Designing a Minibinder for a DUF4160 Domain Protein

How does a small helical protein grip a surface where charged side chains, nonpolar groups and exposed backbone lie side by side? Covering nonpolar atoms is favorable, but taking water away from polar ones has a price. That is the problem posed by a helix and its neighboring loops on our target, a DUF4160 domain-containing protein from Alphaproteobacteria.

Target sequence: MPTIAIVDGVVLMIHLRDHLPPHLHAKIAGFEAQISIATGDVLNGSLPPAKRKRVQDWLATHRGEVAFVWSEIRAGRYAGGMIE

Starting minibinder, 72 residues: SEAALNAEEEKNPEFRRLVQRKFRREFRRSAREDARRTAGASSPDEIMRIFEEIIREHMRKVRREVRRELAQ

Here is the predicted structure of the unmutated complex.
């Protein structure tokens, strides 16, 4: 389960799950959330509101790059490295 | 074939690293345009399909560039 970015202390990872839309798993200080890659919506869980907004804003400007990394992980081709 | 060429290139770690680096930069350059392309989408599924198309467009360009660079 690779970490693909760290945004304002929130660790973002990609989990491949059956029957879920493409999503990020976000973790910080005992909070966990699943965030839609396509929309930024919180699908499950929660984050502190300021952290949620920062992750959502970051995703809005990195959505294509995140979608690419998601597709590479799904295909078994992920080369590593984090998105800045 | 293109599929055979792509499969061979994916076995090459240097090719994959160069492609990944250029591809990340390409997305950063296109972020504003990509947002405009998805702004009219009616569903999350449509947004992801648009990004799949964008990925293919960028991948063709980037693979050509890396092939050219490594041939020199």
């Amino acid at each position: 389960m690779p970490t693909i970015a760290i945004v304002d202390g929130v660790v973002l990872m990609i989990h491949l799950r059956d029957h879920l839309p493409p999503h990020l798993h976000a973790k910080i200080a005992g909070f966990e959330a699943q965030i839609s890659i396509a929309t930024g919506d919180v699908l499950n869980g929660s984050l502190p509101p300021a952290k949620r907004k920062r992750v959502q804003d970051w995703l809005a400007t990195h959505r294509g790059e995140v979608a690419f990394v998601w597709s590479e992980i799904r295909a078994g081709r992920y080369a590593g490295g984090m998105i800045e | 074939s293109e599929a055979a060429l792509n499969a061979e290139e994916e076995k090459n770690p240097e090719f994959r690293r160069l492609v990944q680096r250029k591809f990340r930069r390409e997305f950063r350059r296109s972020a504003r345009e990509d947002a405009r392309r998805t702004a009219g989408a009616s569903s999350p599924d449509e947004i992801m399909r648009i990004f799949e198309e964008i990925i293919r467009e960028h991948m063709r360009k980037v693979r050509r560039e890396v092939r050219r660079e490594l041939a020199q």

All structures and binding effects here are computed rather than measured, and may be mistaken.

The starting binder uses its second and third helices. From helix 2, Phe23 meets target Phe68, Arg24 meets target Glu65, and Phe27 covers target Gly64 and Glu65. From helix 3, Pro44, Ile47 and Met48 reach the target's loops, while Phe51, Ile55 and Met59 follow its helix. Each variant is made from the best design so far, called the template, and compared with it.

Is Phe51Lys a gain-of-affinity substitution?

Result: No, it greatly reduces predicted affinity. In helix 3 of the template, Phe51 lies against target Arg63, Gly64 and Ala67; with lysine, no reliable bound arrangement emerges. Glycine and alanine offer a shallow surface, which probably suits a flat ring better than a charge that needs water. The template stays.

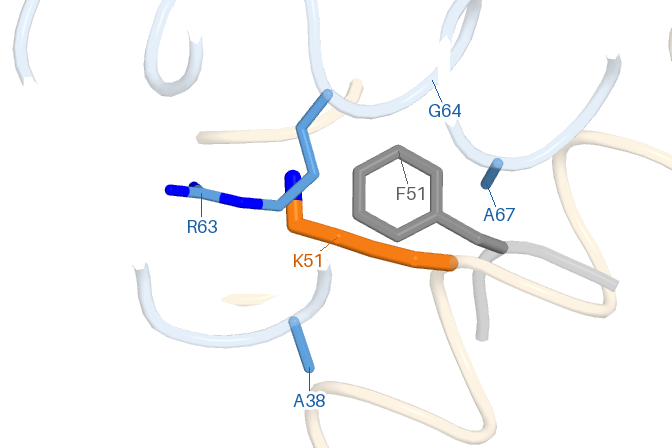
Phe51Lys laid onto the template's pose, with the old side chain gray, the new one orange, and target Ala38, Arg63, Gly64 and Ala67 blue. Throughout, dashed lines are the polar contacts of just the one model drawn; the text follows the consensus of the predictions, so the two can differ.

What does the pair Arg28Leu and Ile55Lys do to target engagement?

Result: Much weaker engagement is predicted. Binder Arg28, in helix 2, only grazes target Glu84, whereas Ile55, in helix 3, rests on target Ala67 and Phe68. The variant cannot be placed convincingly and is dropped. A charge facing those nonpolar residues is a plausible cause, although the two mutations cannot be judged separately.

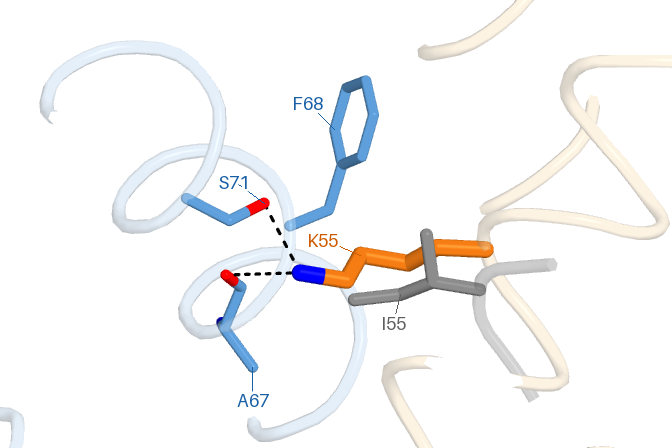
Ile55Lys beside target Ala67, Phe68 and Ser71.

True or false: Ala31Met would cost the binder some of its binding to the target.

Result: True, a large loss is predicted. Ala31, in helix 2, has no persistent target contact, yet methionine leaves the binding mode uncertain. Lost contacts cannot explain this; perhaps a long side chain has too little room here. Alanine stays.

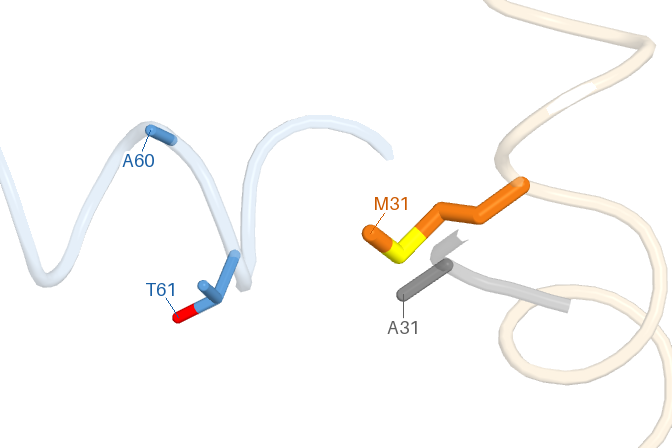
Ala31Met near target Ala60 and Thr61.

Tighter or looser binding after Phe51Tyr?

Result: Tighter, by prediction. The ring remains against target Arg63 and Gly64 but gives up Ala67, and binder Arg28 replaces Arg24 against target Glu65. The hydroxyl may suit a partly polar setting, though no new hydrogen bond appears to explain the gain. Tyr51 enters the template.

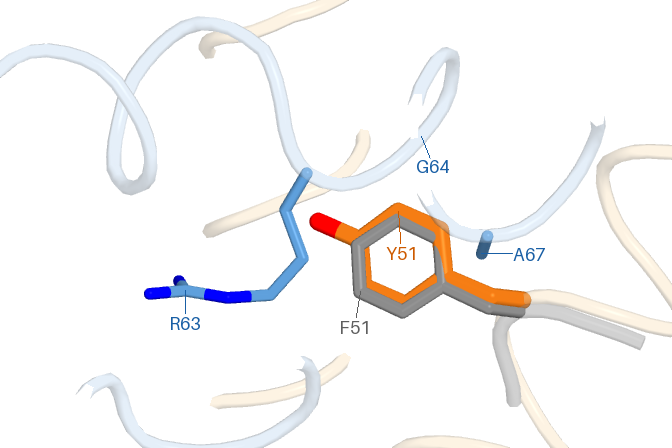
Phe51Tyr with target Arg63, Gly64 and Ala67.

True or false: the Phe27Lys variant binds the target less tightly than the template does.

Result: True, it is predicted to bind far less tightly. Phe27, in helix 2, now spans target Gly64, Glu65 and Phe68, and the lysine variant finds no dependable position on the target. Losing that packing may be responsible, and a nearby glutamate is apparently not enough to make lysine welcome. The template is unchanged.

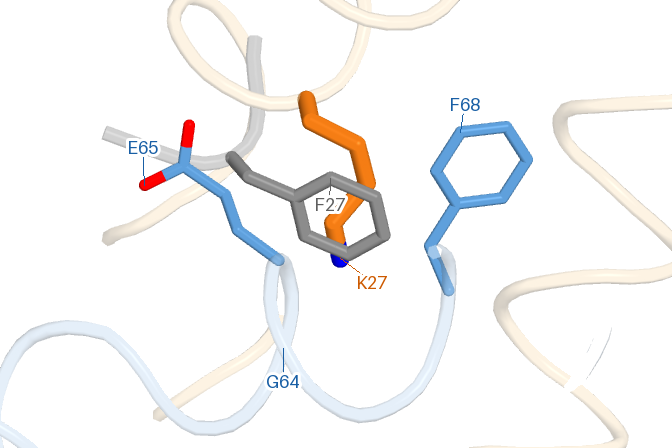
Phe27Lys beside target Gly64, Glu65 and Phe68.

Is Ile55Phe a gain-of-affinity substitution?

Result: No, computed affinity falls sharply. Binder Ile55 touches both Ala67 and Phe68 of the target, while phenylalanine keeps only Phe68. Binder Arg28 also comes away from target Glu65. The rigid ring is probably the wrong shape for this space, despite being nonpolar, so isoleucine remains.

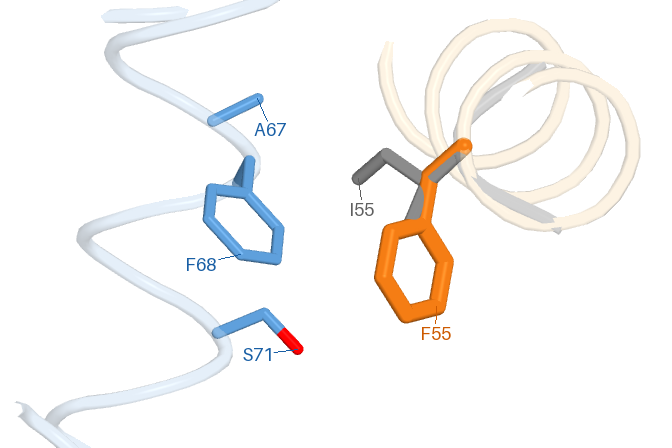
Ile55Phe with target Ala67, Phe68 and Ser71.

What consequence would you predict for target engagement after Pro44Phe?

Result: Much weaker engagement is expected. Pro44 sits at the beginning of helix 3 against target Thr39, and with phenylalanine the model gives no trustworthy complex. Proline often suits the first turn of a helix, so the mutation may disturb the binder's shape, crowd the target loop, or both. Proline is kept.

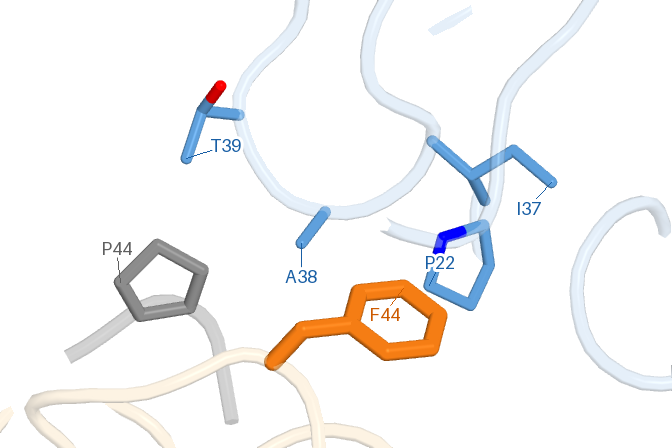
Pro44Phe near target Pro22, Ile37, Ala38 and Thr39.

True or false: Glu10Asp together with Phe27Met would cost the binder some of its binding.

Result: False; it gains predicted binding. Position 10, in helix 1, makes no lasting target contact with either side chain. At position 27, methionine keeps target Gly64 and Glu65 and releases Phe68. A flexible chain may fit this stretch better than a ring, but neither mutation can take the credit alone. Both join the template.

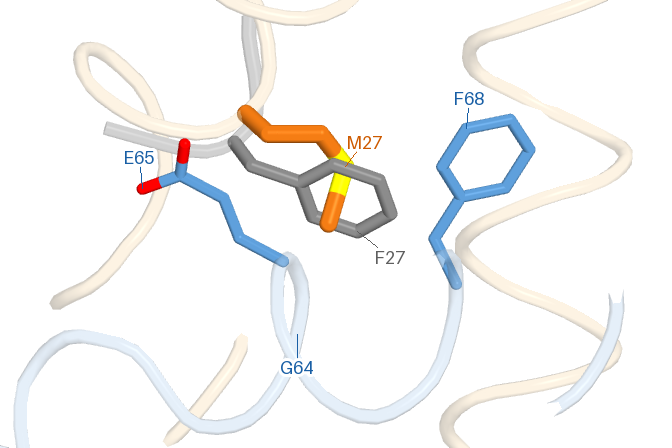
Phe27Met with target Gly64, Glu65 and Phe68.

Tighter or looser binding after Met27Tyr?

Result: Looser, in the model. Tyrosine retains methionine's contacts with target Gly64 and Glu65 and adds a hydrogen bond to the Gly64 backbone. Elsewhere, binder Asp10 gains a salt bridge to target Arg77, and binder Arg16 bonds to that residue's backbone. These gains leave the decline unexplained, a reminder that added contacts need not improve a design. Met27 stays.

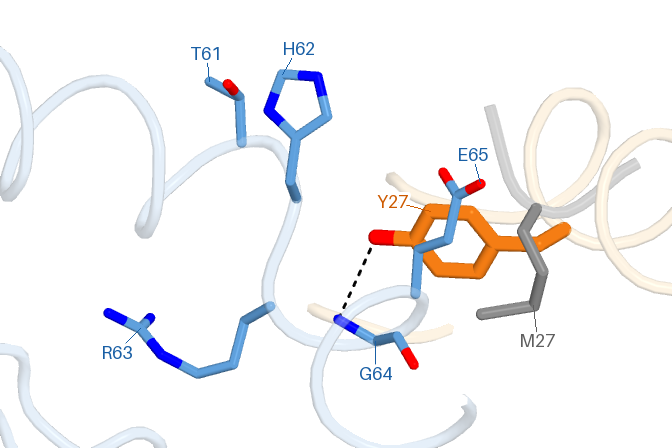
Met27Tyr alongside target Thr61 through Glu65.

True or false: the variant carrying Tyr51Glu and Ile55Val binds less tightly than the template does.

Result: True, modelled binding is far weaker. In the template, these helix 3 residues together cover target Arg63, Gly64, Ala67 and Phe68. The variant has no well-defined bound position and is discarded. Exchanging a ring for a charge while shortening its neighbor probably removes too much packing, though each mutation's share is unknown.

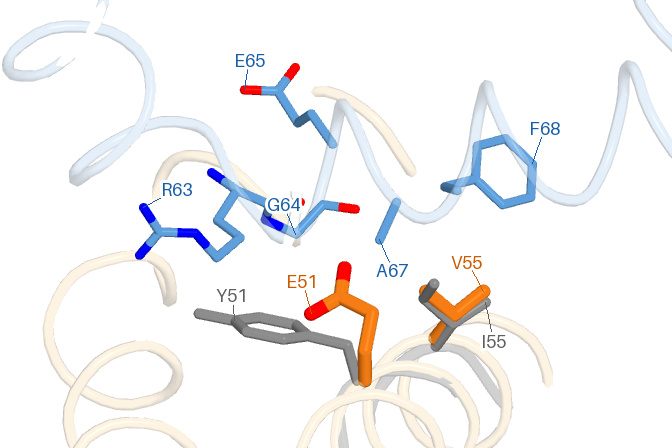
Tyr51Glu and Ile55Val laid onto the template's pose, with target Arg63, Gly64, Glu65, Ala67 and Phe68.

Is Arg24Leu a gain-of-affinity substitution?

Result: Yes, predicted affinity improves. Arg24, in helix 2, donates a hydrogen bond to the backbone of target Gly80. Leucine instead settles against target Glu65 and Phe68, while binder Asp10 and Arg16 both engage target Arg77. Extending the nonpolar cover around Phe68 is plausibly worth more than a hydrogen bond that water could also supply. Leu24 is carried forward.

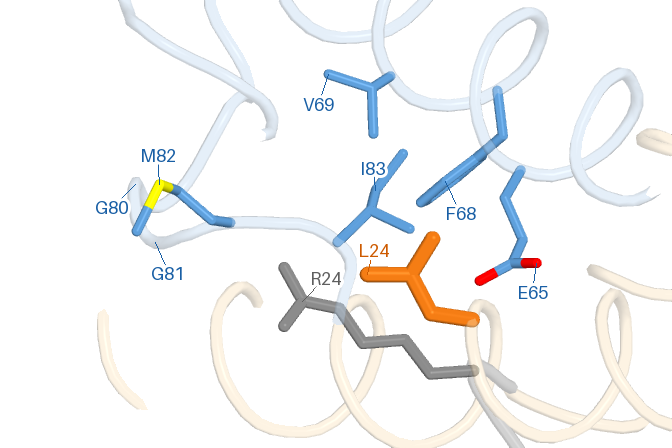
Arg24Leu with target Glu65, Phe68, Val69 and Gly80 through Ile83.

What happens to target engagement if we now make Tyr51Phe?

Result: Essentially no change is predicted. In this template, either ring contacts target Arg63, Gly64 and Ala67. The ring therefore seems to matter more than the hydroxyl, whose earlier advantage may depend on the surrounding sequence. Tyrosine remains.

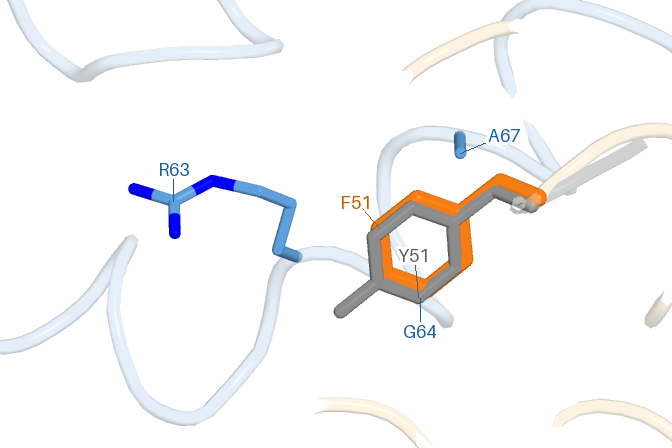
Tyr51Phe beside target Arg63, Gly64 and Ala67.

True or false: Ala31Ser would cost the binder some of its binding to the target.

Result: False; predicted binding is retained. Alanine and serine each just brush target Thr61. Taken with the methionine variant, this suggests that small size matters more than polarity at binder position 31. With no clear gain, the template keeps alanine.

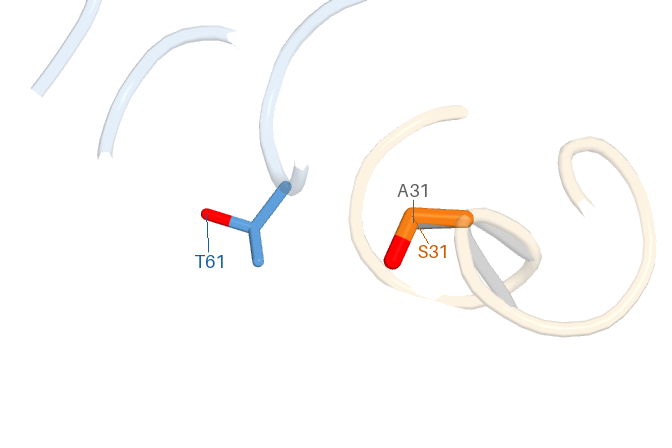
Ala31Ser near target Thr61.

Tighter or looser binding after Asp34Gln?

Result: Neither, really, according to the prediction. Asp34, in helix 2, has no consistent partner on the target, and glutamine only skims target Gly64. The position is probably too peripheral for the lost charge to matter much. The mutation is not kept.

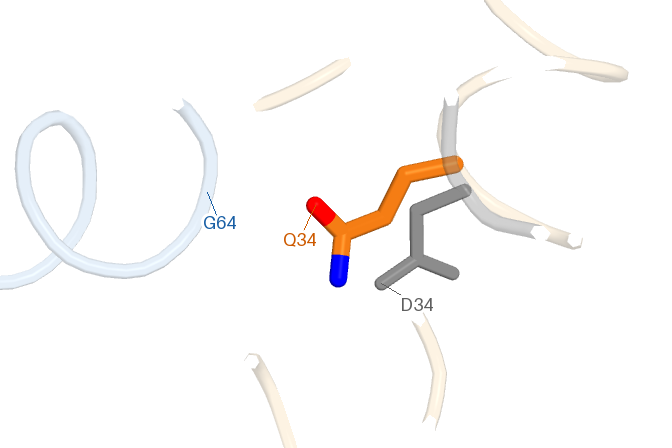
Asp34Gln near target Gly64.

True or false: the Arg28His variant binds the target less tightly than the template does.

Result: False; computed binding is roughly equal. Binder Arg28 lies along target Glu65 and forms a salt bridge with it, while histidine makes only glancing contact with target His62 and Glu65. Binder Met27 also loses target Glu65, and Tyr51 loses target Ala67. The salt bridge may contribute little, as is common when water competes for both charges. Arg28 stays.

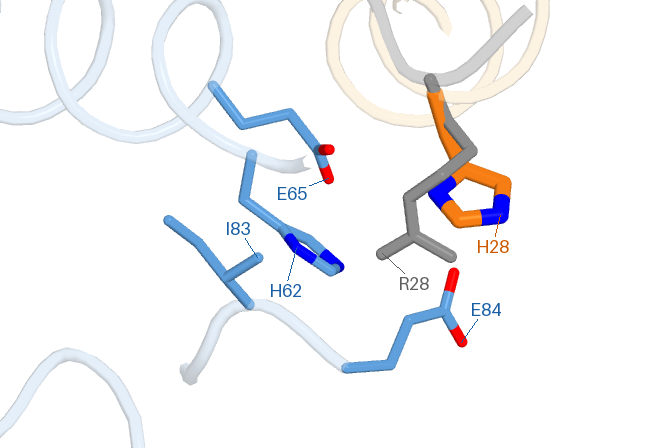
Arg28His with target His62, Glu65, Ile83 and Glu84.

Is Ile55Met a gain-of-affinity substitution?

Result: No, predicted affinity is about unchanged. Methionine reaches target Ala67 and Phe68 just as isoleucine does, although binder Tyr51 slips off Ala67. A flexible nonpolar chain can apparently adapt to this space where phenylalanine cannot. The template retains isoleucine.

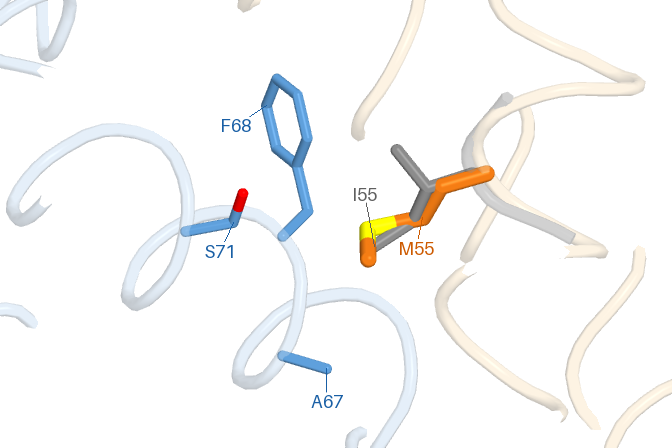
Ile55Met beside target Ala67, Phe68 and Ser71.

How would Ile55Val on its own affect target engagement?

Result: Weaker engagement is expected. Valine, one carbon smaller, holds on to target Phe68 but no longer reaches Ala67, suggesting that it underfills the space. The loss is milder than when it accompanies Tyr51Glu, which hints that glutamate adds harm of its own, although the templates differ. Valine is set aside.

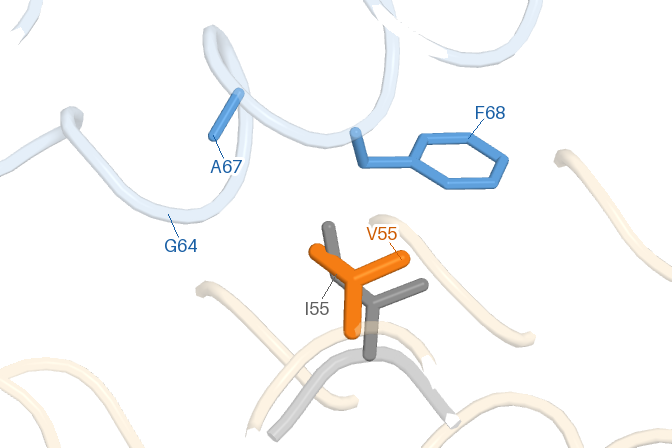
Ile55Val with target Gly64, Ala67 and Phe68.

True or false: Met27Arg would cost the binder some of its binding to the target.

Result: False; it is predicted to gain binding. Arginine lies over target Gly64 and Glu65, as methionine does, so the contacts alone do not explain the gain. Attraction to Glu65 could help, but no salt bridge appears from this position, and lysine fares badly here in an earlier template. Perhaps arginine's flat guanidinium group covers this surface in a way that lysine's compact charged tip cannot. Arg27 enters the template.

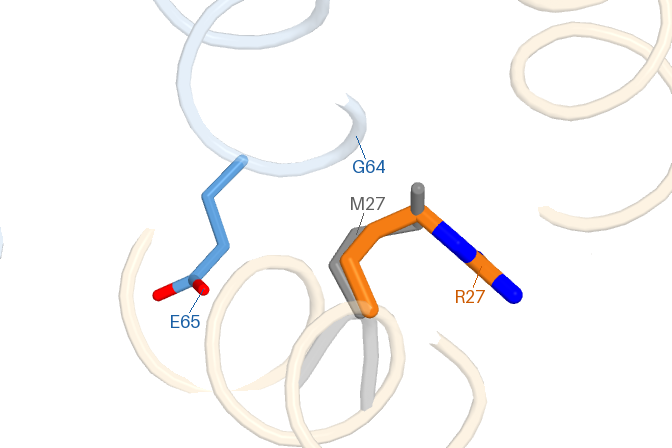
Met27Arg beside target Gly64 and Glu65.

This variant is the best of the series and is predicted to bind far better than the start. It differs by Glu10Asp, Arg24Leu, Phe27Arg and Phe51Tyr, and its interface is modelled with confidence.

Final sequence: SEAALNAEEDKNPEFRRLVQRKFLRERRRSAREDARRTAGASSPDEIMRIYEEIIREHMRKVRREVRRELAQ

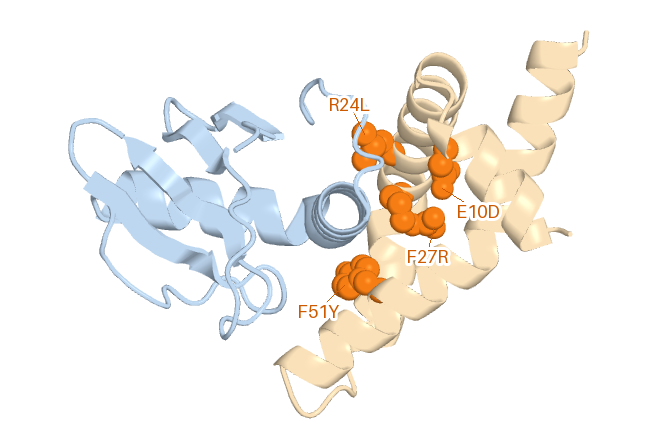
The whole final complex, with the target pale blue, the binder pale orange, and side chains that differ from the start as orange spheres.

So what does this target want from a binder? The predictions favor nonpolar cover around target Phe68, supplied by binder Phe23, Leu24, Ile55 and Met59. Position 55 does best with isoleucine or methionine. Around target Gly64, they favor an aromatic ring at binder position 51, either tyrosine or phenylalanine, and arginine at position 27, with methionine as the runner-up. Binder position 31 accepts the small side chains of alanine and serine.

Around this center, binder Pro44, Ile47 and Met48 meet the target loop from Ile37 to Thr39. Binder Asp10 and Arg16 hold target Arg77, and binder Gln20 hydrogen-bonds to the backbone of target Ala79 and Gly80. Of these, only Pro44 is tested alone, so the individual value of the others is uncertain. Binder positions 28 and 34 each tolerate the single mutation tried there.

The predictions argue against lysine at binder positions 27 and 51, tyrosine at 27, bulky replacements at 31 and 44, and either phenylalanine or valine at 55. Glutamate at 51 and lysine at 55 are also suspect, though seen only in double mutants. Overall, they favor side chains whose size and shape fit the target helix, and they do not reliably reward an extra hydrogen bond or salt bridge.